Designing a minibinder against a DUF86 protein

The target is a DUF86 domain-containing protein from Methanospirillum.

Target sequence: MRDWILFVEDIFHACGDIESYVKDLTYESFLDDKRTRDATVHNLLIIGESVKHIPSDILDSYPDIEWRKIAGLRDIIAHSYFNIKPSILWNIIVSKIHPLKNVAESILSEQAEEA

Starting binder: MSFRELARELANLIIAAYSSEDDDEALDAMVRGHELIMRILRRVGEESREEAERVAREIHRLIKAFERGEISPEELREALERLGEELE

Predicted complex (target, then binder):
């Protein structure tokens, strides 16, 4: 049971890292910054793998997050059949990462109160 | 579904992944495409691990060729249909 909380912590920290990496970037500067794109991809791998370890009843409490798509993202990146366009990565960053971070924080706060 | 039907659906998903103007739809096609590839490889692998590895390499080659513009959508469909027929 407590093992899955560590995966939520991984999601929280990986989201924070992505936000830190892209803080002052525009899409155009993101396109030109391969190091930042690679670091973002690395953290998306962590997020997607971590989601697979969280109980479905927890995930179902936050239906606004597209959990299956997030988990599927790890598989796409890891197996490399498809290349994810920088525009898709950028859209994930600017629209999905902060809400996911907030949900991870809410889950962690809720579980700490129950302990 | 037959291997021909799975290969036809896979071609549709690959084309959608790289032709959609909507990034969310493109990503959804990639997720579904990946799941379908794993389903094909699992079924092939039940008969032959070596054949599943060959099919994986061929699918990977076709997707990269399509992404790079080296083959057309029609050429992709034809190549995957042939692959599906071989697996029947």
């Amino acid at each position: 049971m407590r093992d899955w909380i560590l995966f939520v912590e991984d999601i929280f920290h990986a989201c924070g890292d992505i936000e830190s990496y892209v803080k002052d970037l525009t899409y155009e500067s993101f396109l030109d910054d391969k190091r930042t794109r690679d670091a973002t991809v690395h953290n998306l791998l962590i997020i997607g793998e971590s989601v697979k370890h969280i109980p479905s009843d927890i995930l179902d409490s936050y239906p606004d997050i597209e959990w299956r798509k997030i988990a599927g993202l790890r598989d796409i990146i890891a197996h490399s059949y498809f290349n994810i366009k920088p525009s898709i990565l950028w859209n994930i960053i600017v629209s999905k990462i902060h809400p996911l971070k907030n949900v991870a924080e809410s889950i962690l706060s809720e579980q700490a109160e129950e302990a | 579904m037959s291997f021909r039907e799975l290969a036809r659906e896979l071609a549709n998903l690959i084309i959608a992944a790289y032709s959609s103007e909507d990034d969310d739809e493109a990503l959804d096609a990639m997720v579904r495409g990946h799941e379908l590839i794993m389903r094909i490889l699992r079924r092939v692998g039940e008969e032959s691990r070596e054949e599943a590895e060959r099919v994986a390499r061929e699918i990977h080659r076709l997707i990269k060729a399509f992404e790079r513009g080296e083959i057309s959508p029609e050429e992709l469909r034809e190549a995957l249909e042939r692959l599906g027929e071989e697996l029947e």

Nothing here is measured in a laboratory: the structures are computed, and each outcome is a prediction based on the modelled interface.

Q: Would you expect the binder carrying A17→L + M38→L + L41→H to hold the target more or less avidly than the starting design, our baseline?

A: Far less avidly, by prediction. In the binder's first helix, L17 rests against target F82 as alanine does, but its neighbours I14 and Y18 lose that ring, and Y18 loses its hydrogen bond to the backbone of target N83. Positions 38 and 41, in the second helix, make little contact before or after. The larger leucine may crowd F82, although no single substitution can be blamed. None is kept.

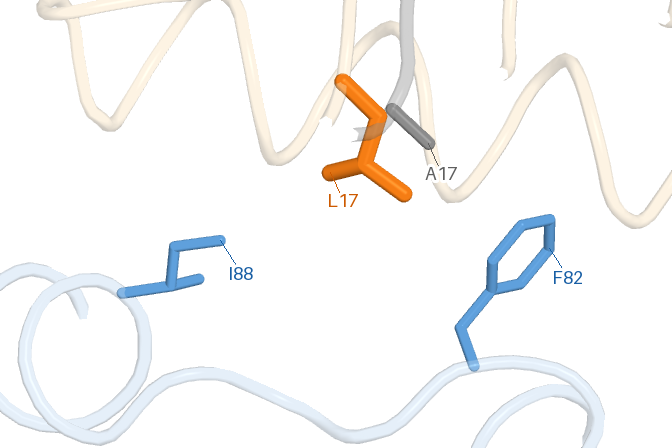
Binder A17→L beside target F82 and I88, with the old side chain gray, the new one orange and the target's residues blue. Only one of the repeated predictions is pictured each time, with dashes for its possible hydrogen bonds; the text goes by what most predictions agree on, which may be fewer bonds.

Q: Is this binder improved by L27→M?

A: It appears not; predicted binding worsens. Leucine, in the second helix, lies against target K69 and I88. Methionine keeps I88 but trades K69 for L73. Perhaps its flexible chain costs more to hold still without burying much more surface. Leucine stays.

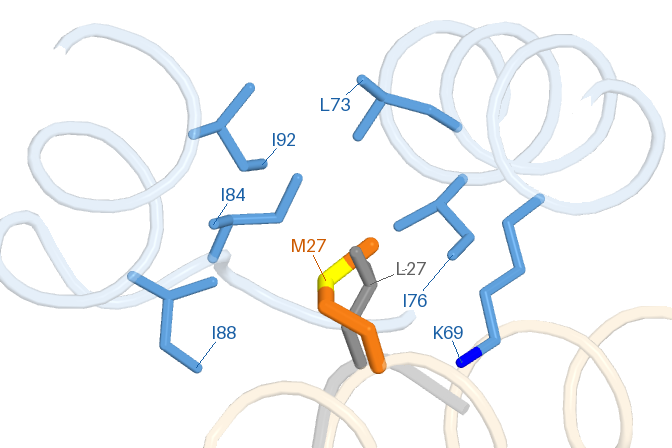
Binder L27→M among target K69, L73, I76, I84, I88 and I92.

Q: Does A17→K + D23→F + M30→K sacrifice binding strength?

A: Yes, predicted strength falls sharply. In the baseline, binder A17 and M30 both touch target F82, while binder D23 forms a salt bridge with target K85. The variant cannot be placed reliably on the target, so its contacts are unknown. Burying two lysine charges beside a nonpolar ring is a plausible cause, but this trial does not separate the substitutions. The baseline stands.

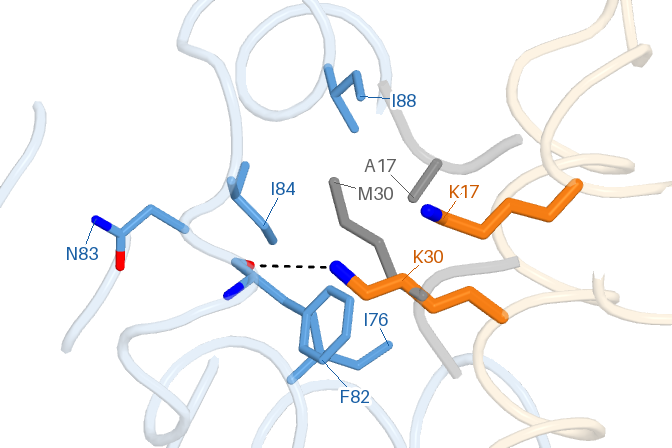
Binder M30→K and A17→K with target I76, F82, N83, I84 and I88.

Q: How would you characterise the binding outcome of L6→E?

A: Essentially unchanged binding is predicted. Neither side chain at this first-helix position makes lasting contact with the target, which probably explains why such a different chemistry matters so little. L6 remains.

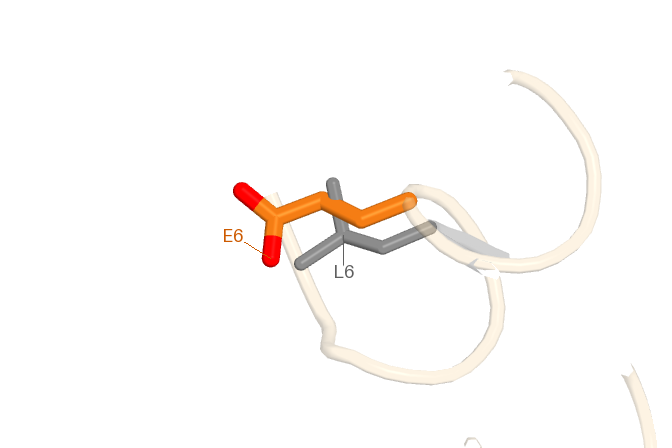
Binder L6→E, with no target residue near enough to be drawn.

Q: What verdict would you give I14→F + A56→I + K64→Y?

A: Unfavourable; predicted binding goes far down. Binder K64, in the third helix, hydrogen bonds to target N83 and the backbone of S80 and Y81, whereas tyrosine only grazes that loop. Binder F14 still meets target F82, and binder I56 presses on Y81, but the binder's A17 and I63 lose F82 and its I59 loses Y81. Lost hydrogen bonds and crowding could both contribute. All three substitutions are dropped.

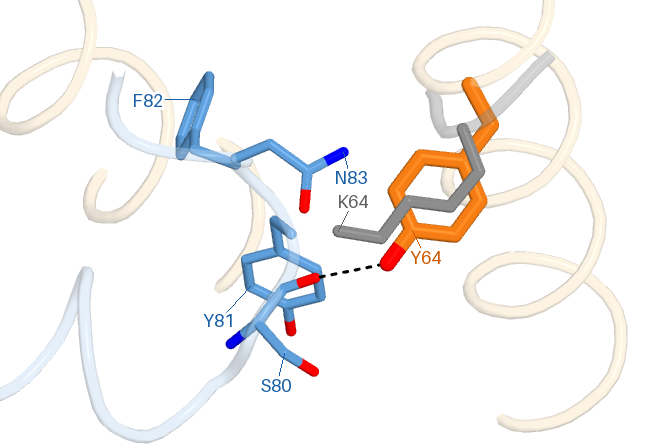
Binder K64→Y beside target S80, Y81, F82 and N83.

Q: Can you tell me whether the G33→Y variant binds more or less avidly than the baseline?

A: Much less avidly, according to the prediction. This second-helix glycine lies just within reach of target F82, and with tyrosine there is no trustworthy model of the complex. The likely reading is that glycine leaves room for the target's ring and tyrosine takes that room away. Glycine stays.

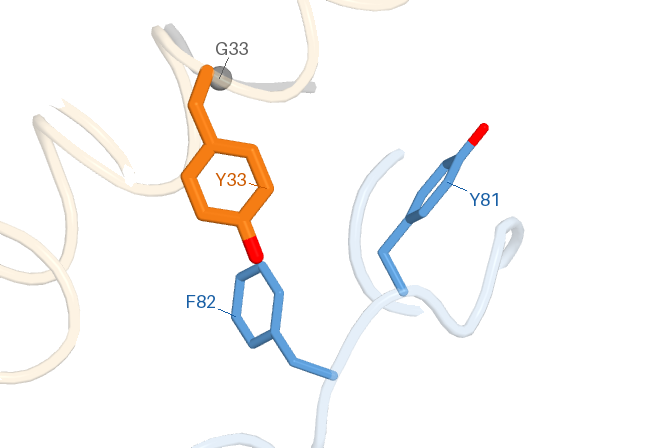
Binder G33→Y next to target Y81 and F82.

Q: Does E35→N improve the binder?

A: Apparently not; modelled binding weakens. Binder E35, in the second helix, forms a salt bridge with target R68, while the shorter, neutral asparagine finds no steady partner. Removing a negative charge near that arginine may be the cost. E35 is retained.

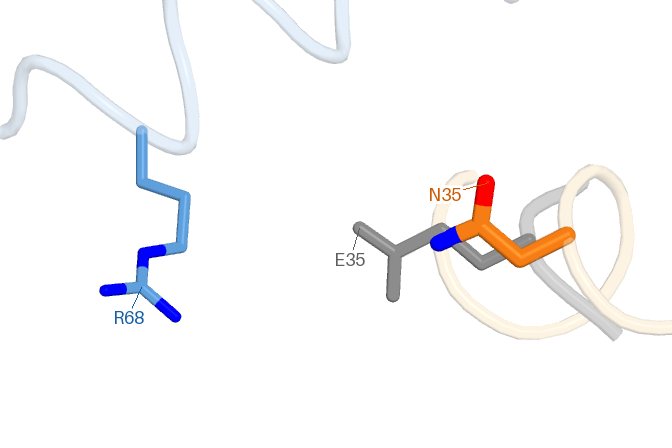
Binder E35→N with target R68.

Q: Is binding strength sacrificed by L27→Y?

A: No, predicted strength is about preserved. Tyrosine keeps leucine's contacts with target K69 and I88, adds L73, I76 and I92, and hydrogen bonds to the backbone of K69 and L73. Meanwhile binder V31 loses target G72. The richer contacts bring no clear gain, and they do not tell us why. The baseline keeps leucine.

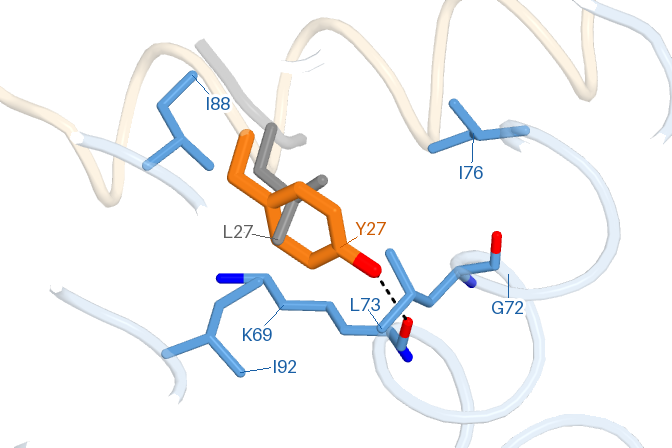
Binder L27→Y among target K69, G72, L73, I76, I88 and I92.

Q: How would you describe the effect of D23→M on binding?

A: Computed binding is about unchanged. Early in the second helix, aspartate pairs with target K85 and touches I88. Methionine gives up the salt bridge and lies along target S87, I88 and N91, while binder M30 also reaches I88. Either the packing compensates or the salt bridge is worth little. The substitution is not kept.

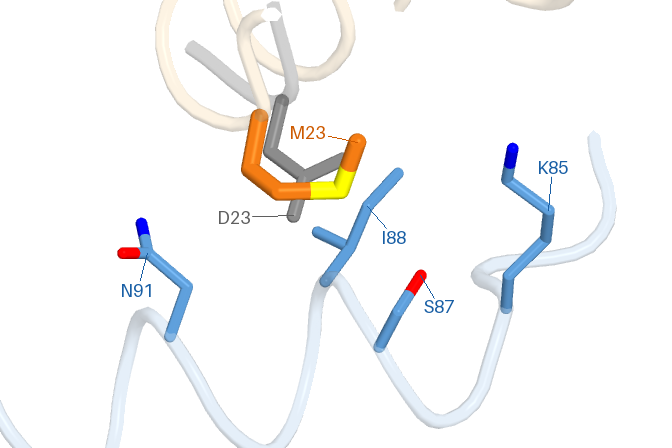
Binder D23→M near target K85, S87, I88 and N91.

Q: What is your verdict on L27→W?

A: Favourable; predicted binding goes up. Tryptophan retains target K69 and I88, extends to I70, L73, I92 and K96, and hydrogen bonds to the K69 backbone. Binder D24 also gains a backbone hydrogen bond with K69, though it approaches the like charge of target E66. The broad, rigid indole may fill this largely nonpolar space between target helices better than leucine, methionine or tyrosine can. W27 enters the baseline.

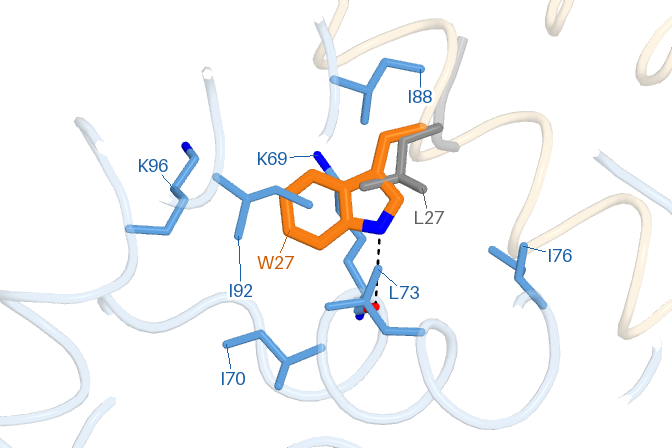
Binder L27→W among target K69, I70, L73, I76, I88, I92 and K96.

Q: Would you say the E35→D variant binds more or less avidly than this new baseline?

A: About equally avidly, by prediction. The shorter aspartate loses the salt bridge to target R68 and sits near the negative target D75, while binder H34 gains a hydrogen bond to target H79. So the bridge itself seems dispensable. Since asparagine fares worse, albeit on an earlier baseline, negative charge may matter more than direct pairing. E35 stays.

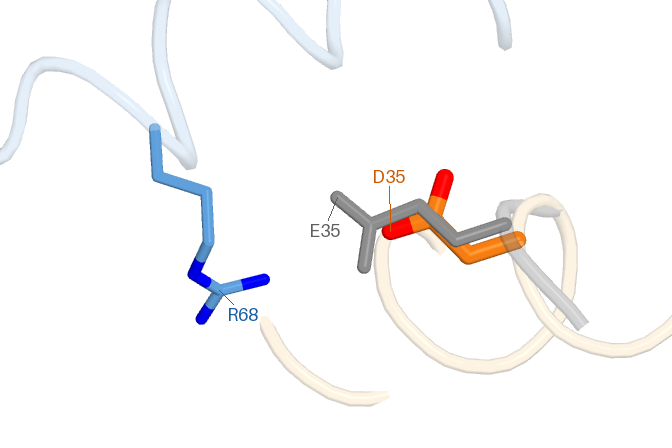
Binder E35→D with target R68.

Q: Is the binder improved by V31→Y?

A: It appears not; predicted binding hardly moves. In the second helix, valine touches target K69, G72 and I76, and tyrosine exchanges I76 for R68. The salt bridge to target K69 passes from binder D24 to D28, and binder H34 picks up I76. These exchanges may roughly cancel. Valine remains.

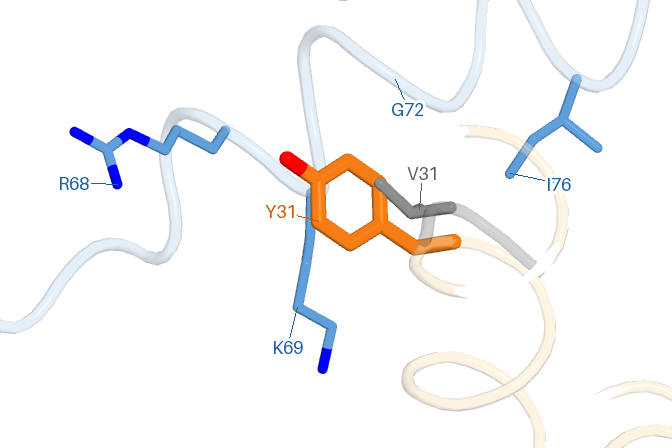
Binder V31→Y beside target R68, K69, G72 and I76.

Q: Does H34→Q sacrifice binding strength?

A: No, predicted strength improves. Histidine, in the second helix, sits against target D75 and H79. Glutamine keeps both and adds target I76, although binder M30 and V31 let go of that residue and binder D24 loses its salt bridge to target K69. A slimmer, neutral polar side chain may fit this partly polar surface more comfortably. Q34 joins W27 in the baseline.

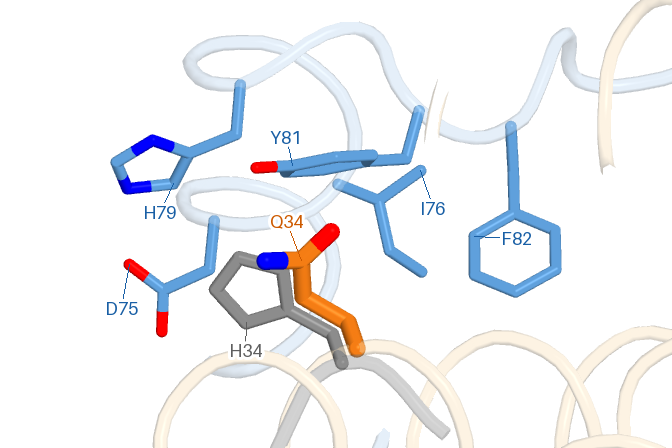
Binder H34→Q with target D75, I76, H79, Y81 and F82.

Q: How would you characterise the outcome of D23→P + H60→K + K64→H?

A: Improved binding is predicted. Proline drops aspartate's contacts with target S87 but stays against I88 and N91, and its rigid ring is often tolerated near the start of a helix. In the third helix, position 60 still touches target Y81 and shifts its hydrogen bond from the backbone of S80 to that of H79. Binder H64 loses the bond to target N83 but, unlike the earlier tyrosine, keeps those to the S80 and Y81 backbone. We cannot tell which substitution earns the gain, and all three are carried forward.

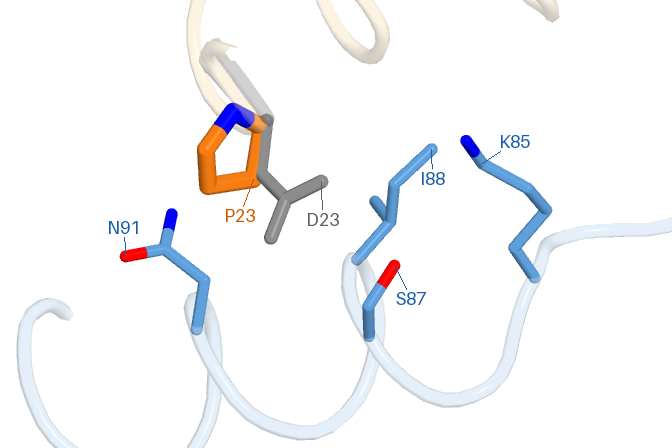
Binder D23→P near target K85, S87, I88 and N91.

Q: What verdict does S20→M + P23→L + A26→G deserve?

A: Neutral; predicted binding is roughly flat. Binder position 20, in a loop, only brushes target K85 either way. Leucine adds target S87 to proline's contacts, while glycine gives up most of alanine's contact with target I88. Binder M30 moves from I88 to target I76, and binder I59 loses target Y81. Gains may be masking losses here. The baseline is unchanged.

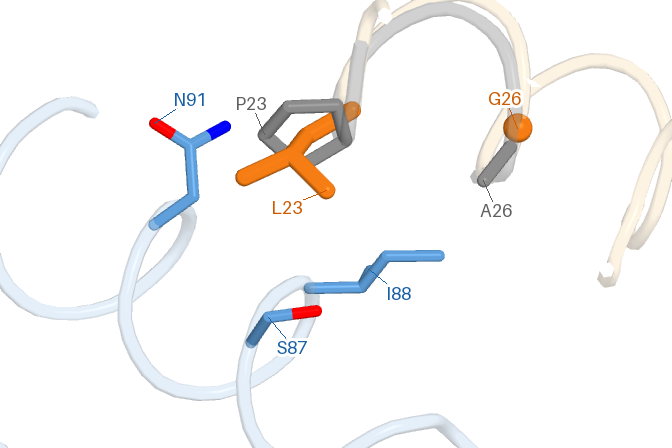
Binder P23→L and A26→G beside target S87, I88 and N91.

Q: May I ask whether the Q34→K variant binds more or less avidly than the baseline?

A: Less avidly, as modelled. Lysine stays against target D75 and reaches H79 and Y81, but leaves I76. No salt bridge with D75 appears, so the new charge may be partly buried without compensation. Glutamine is kept.

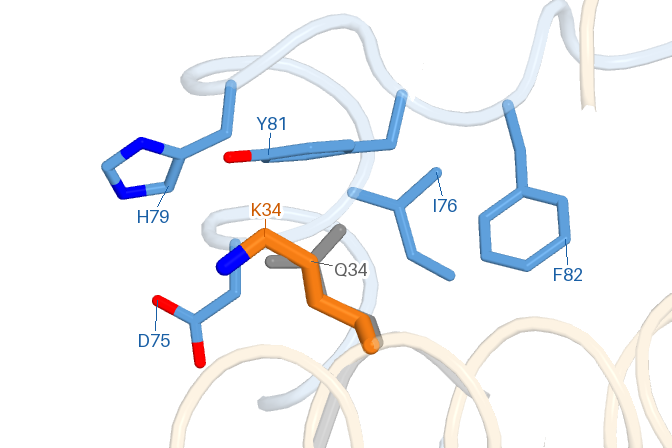
Binder Q34→K with target D75, I76, H79, Y81 and F82.

Q: Does Y18→H make this a better binder?

A: It seems not; predicted binding is much the same. The first-helix tyrosine lies against target F82 and K85 and hydrogen bonds to the N83 backbone. Histidine has only a backbone hydrogen bond with K85, but binder E67 now bonds to the N83 backbone, which may offset the loss. Y18 stays.

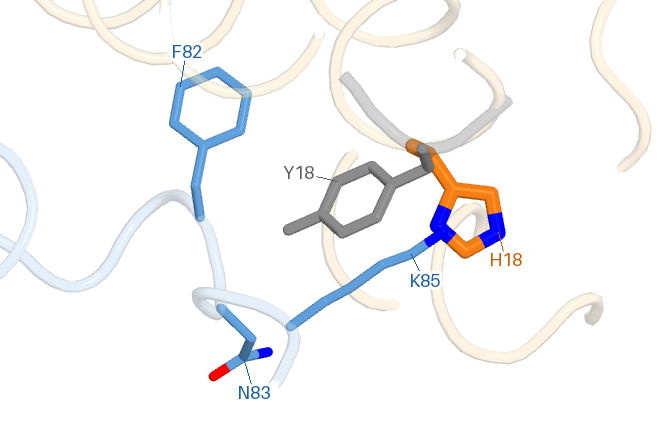
Binder Y18→H beside target F82, N83 and K85.

The best design overall carries D23→P + L27→W + H34→Q + H60→K + K64→H. It is predicted to bind far better than the starting design, and its interface is modelled with confidence.

Final binder: MSFRELARELANLIIAAYSSEDPDEAWDAMVRGQELIMRILRRVGEESREEAERVAREIKRLIHAFERGEISPEELREALERLGEELE

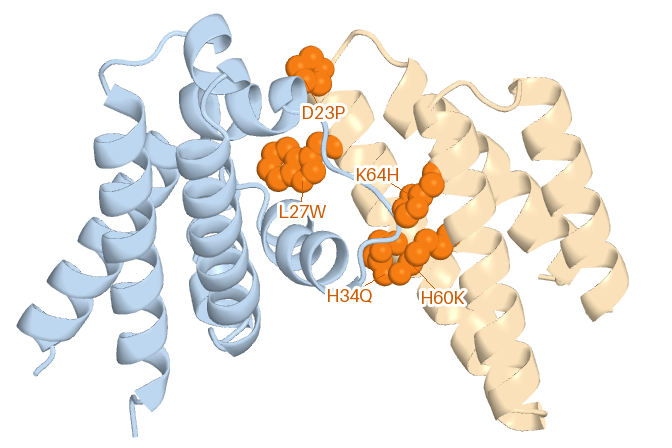
The whole final complex, with the target pale blue, the binder pale orange and the side chains that differ from the start as orange spheres.

For this target, the predictions favour a snug nonpolar cradle around its loop residues Y81 and F82, supplied by binder I14, A17, M30, I37, A56, I59 and I63. They favour glycine over tyrosine at binder position 33, and the best design has hydrogen bond donors at 60 and 64 that reach the target backbone from H79 to Y81. Along the target's helices, they favour tryptophan at binder position 27, between target K69, L73, I88 and I92; neutral glutamine at 34, against target D75 and I76; and an acidic residue at 35, near target R68. Binder positions 6, 18, 23 and 31 appear more forgiving.

The predictions argue against methionine at binder position 27, lysine at 34 and asparagine at 35. Above all, they discourage adding bulk or charge to the cradle around target F82: every large loss includes such a substitution, although only G33→Y is tested alone.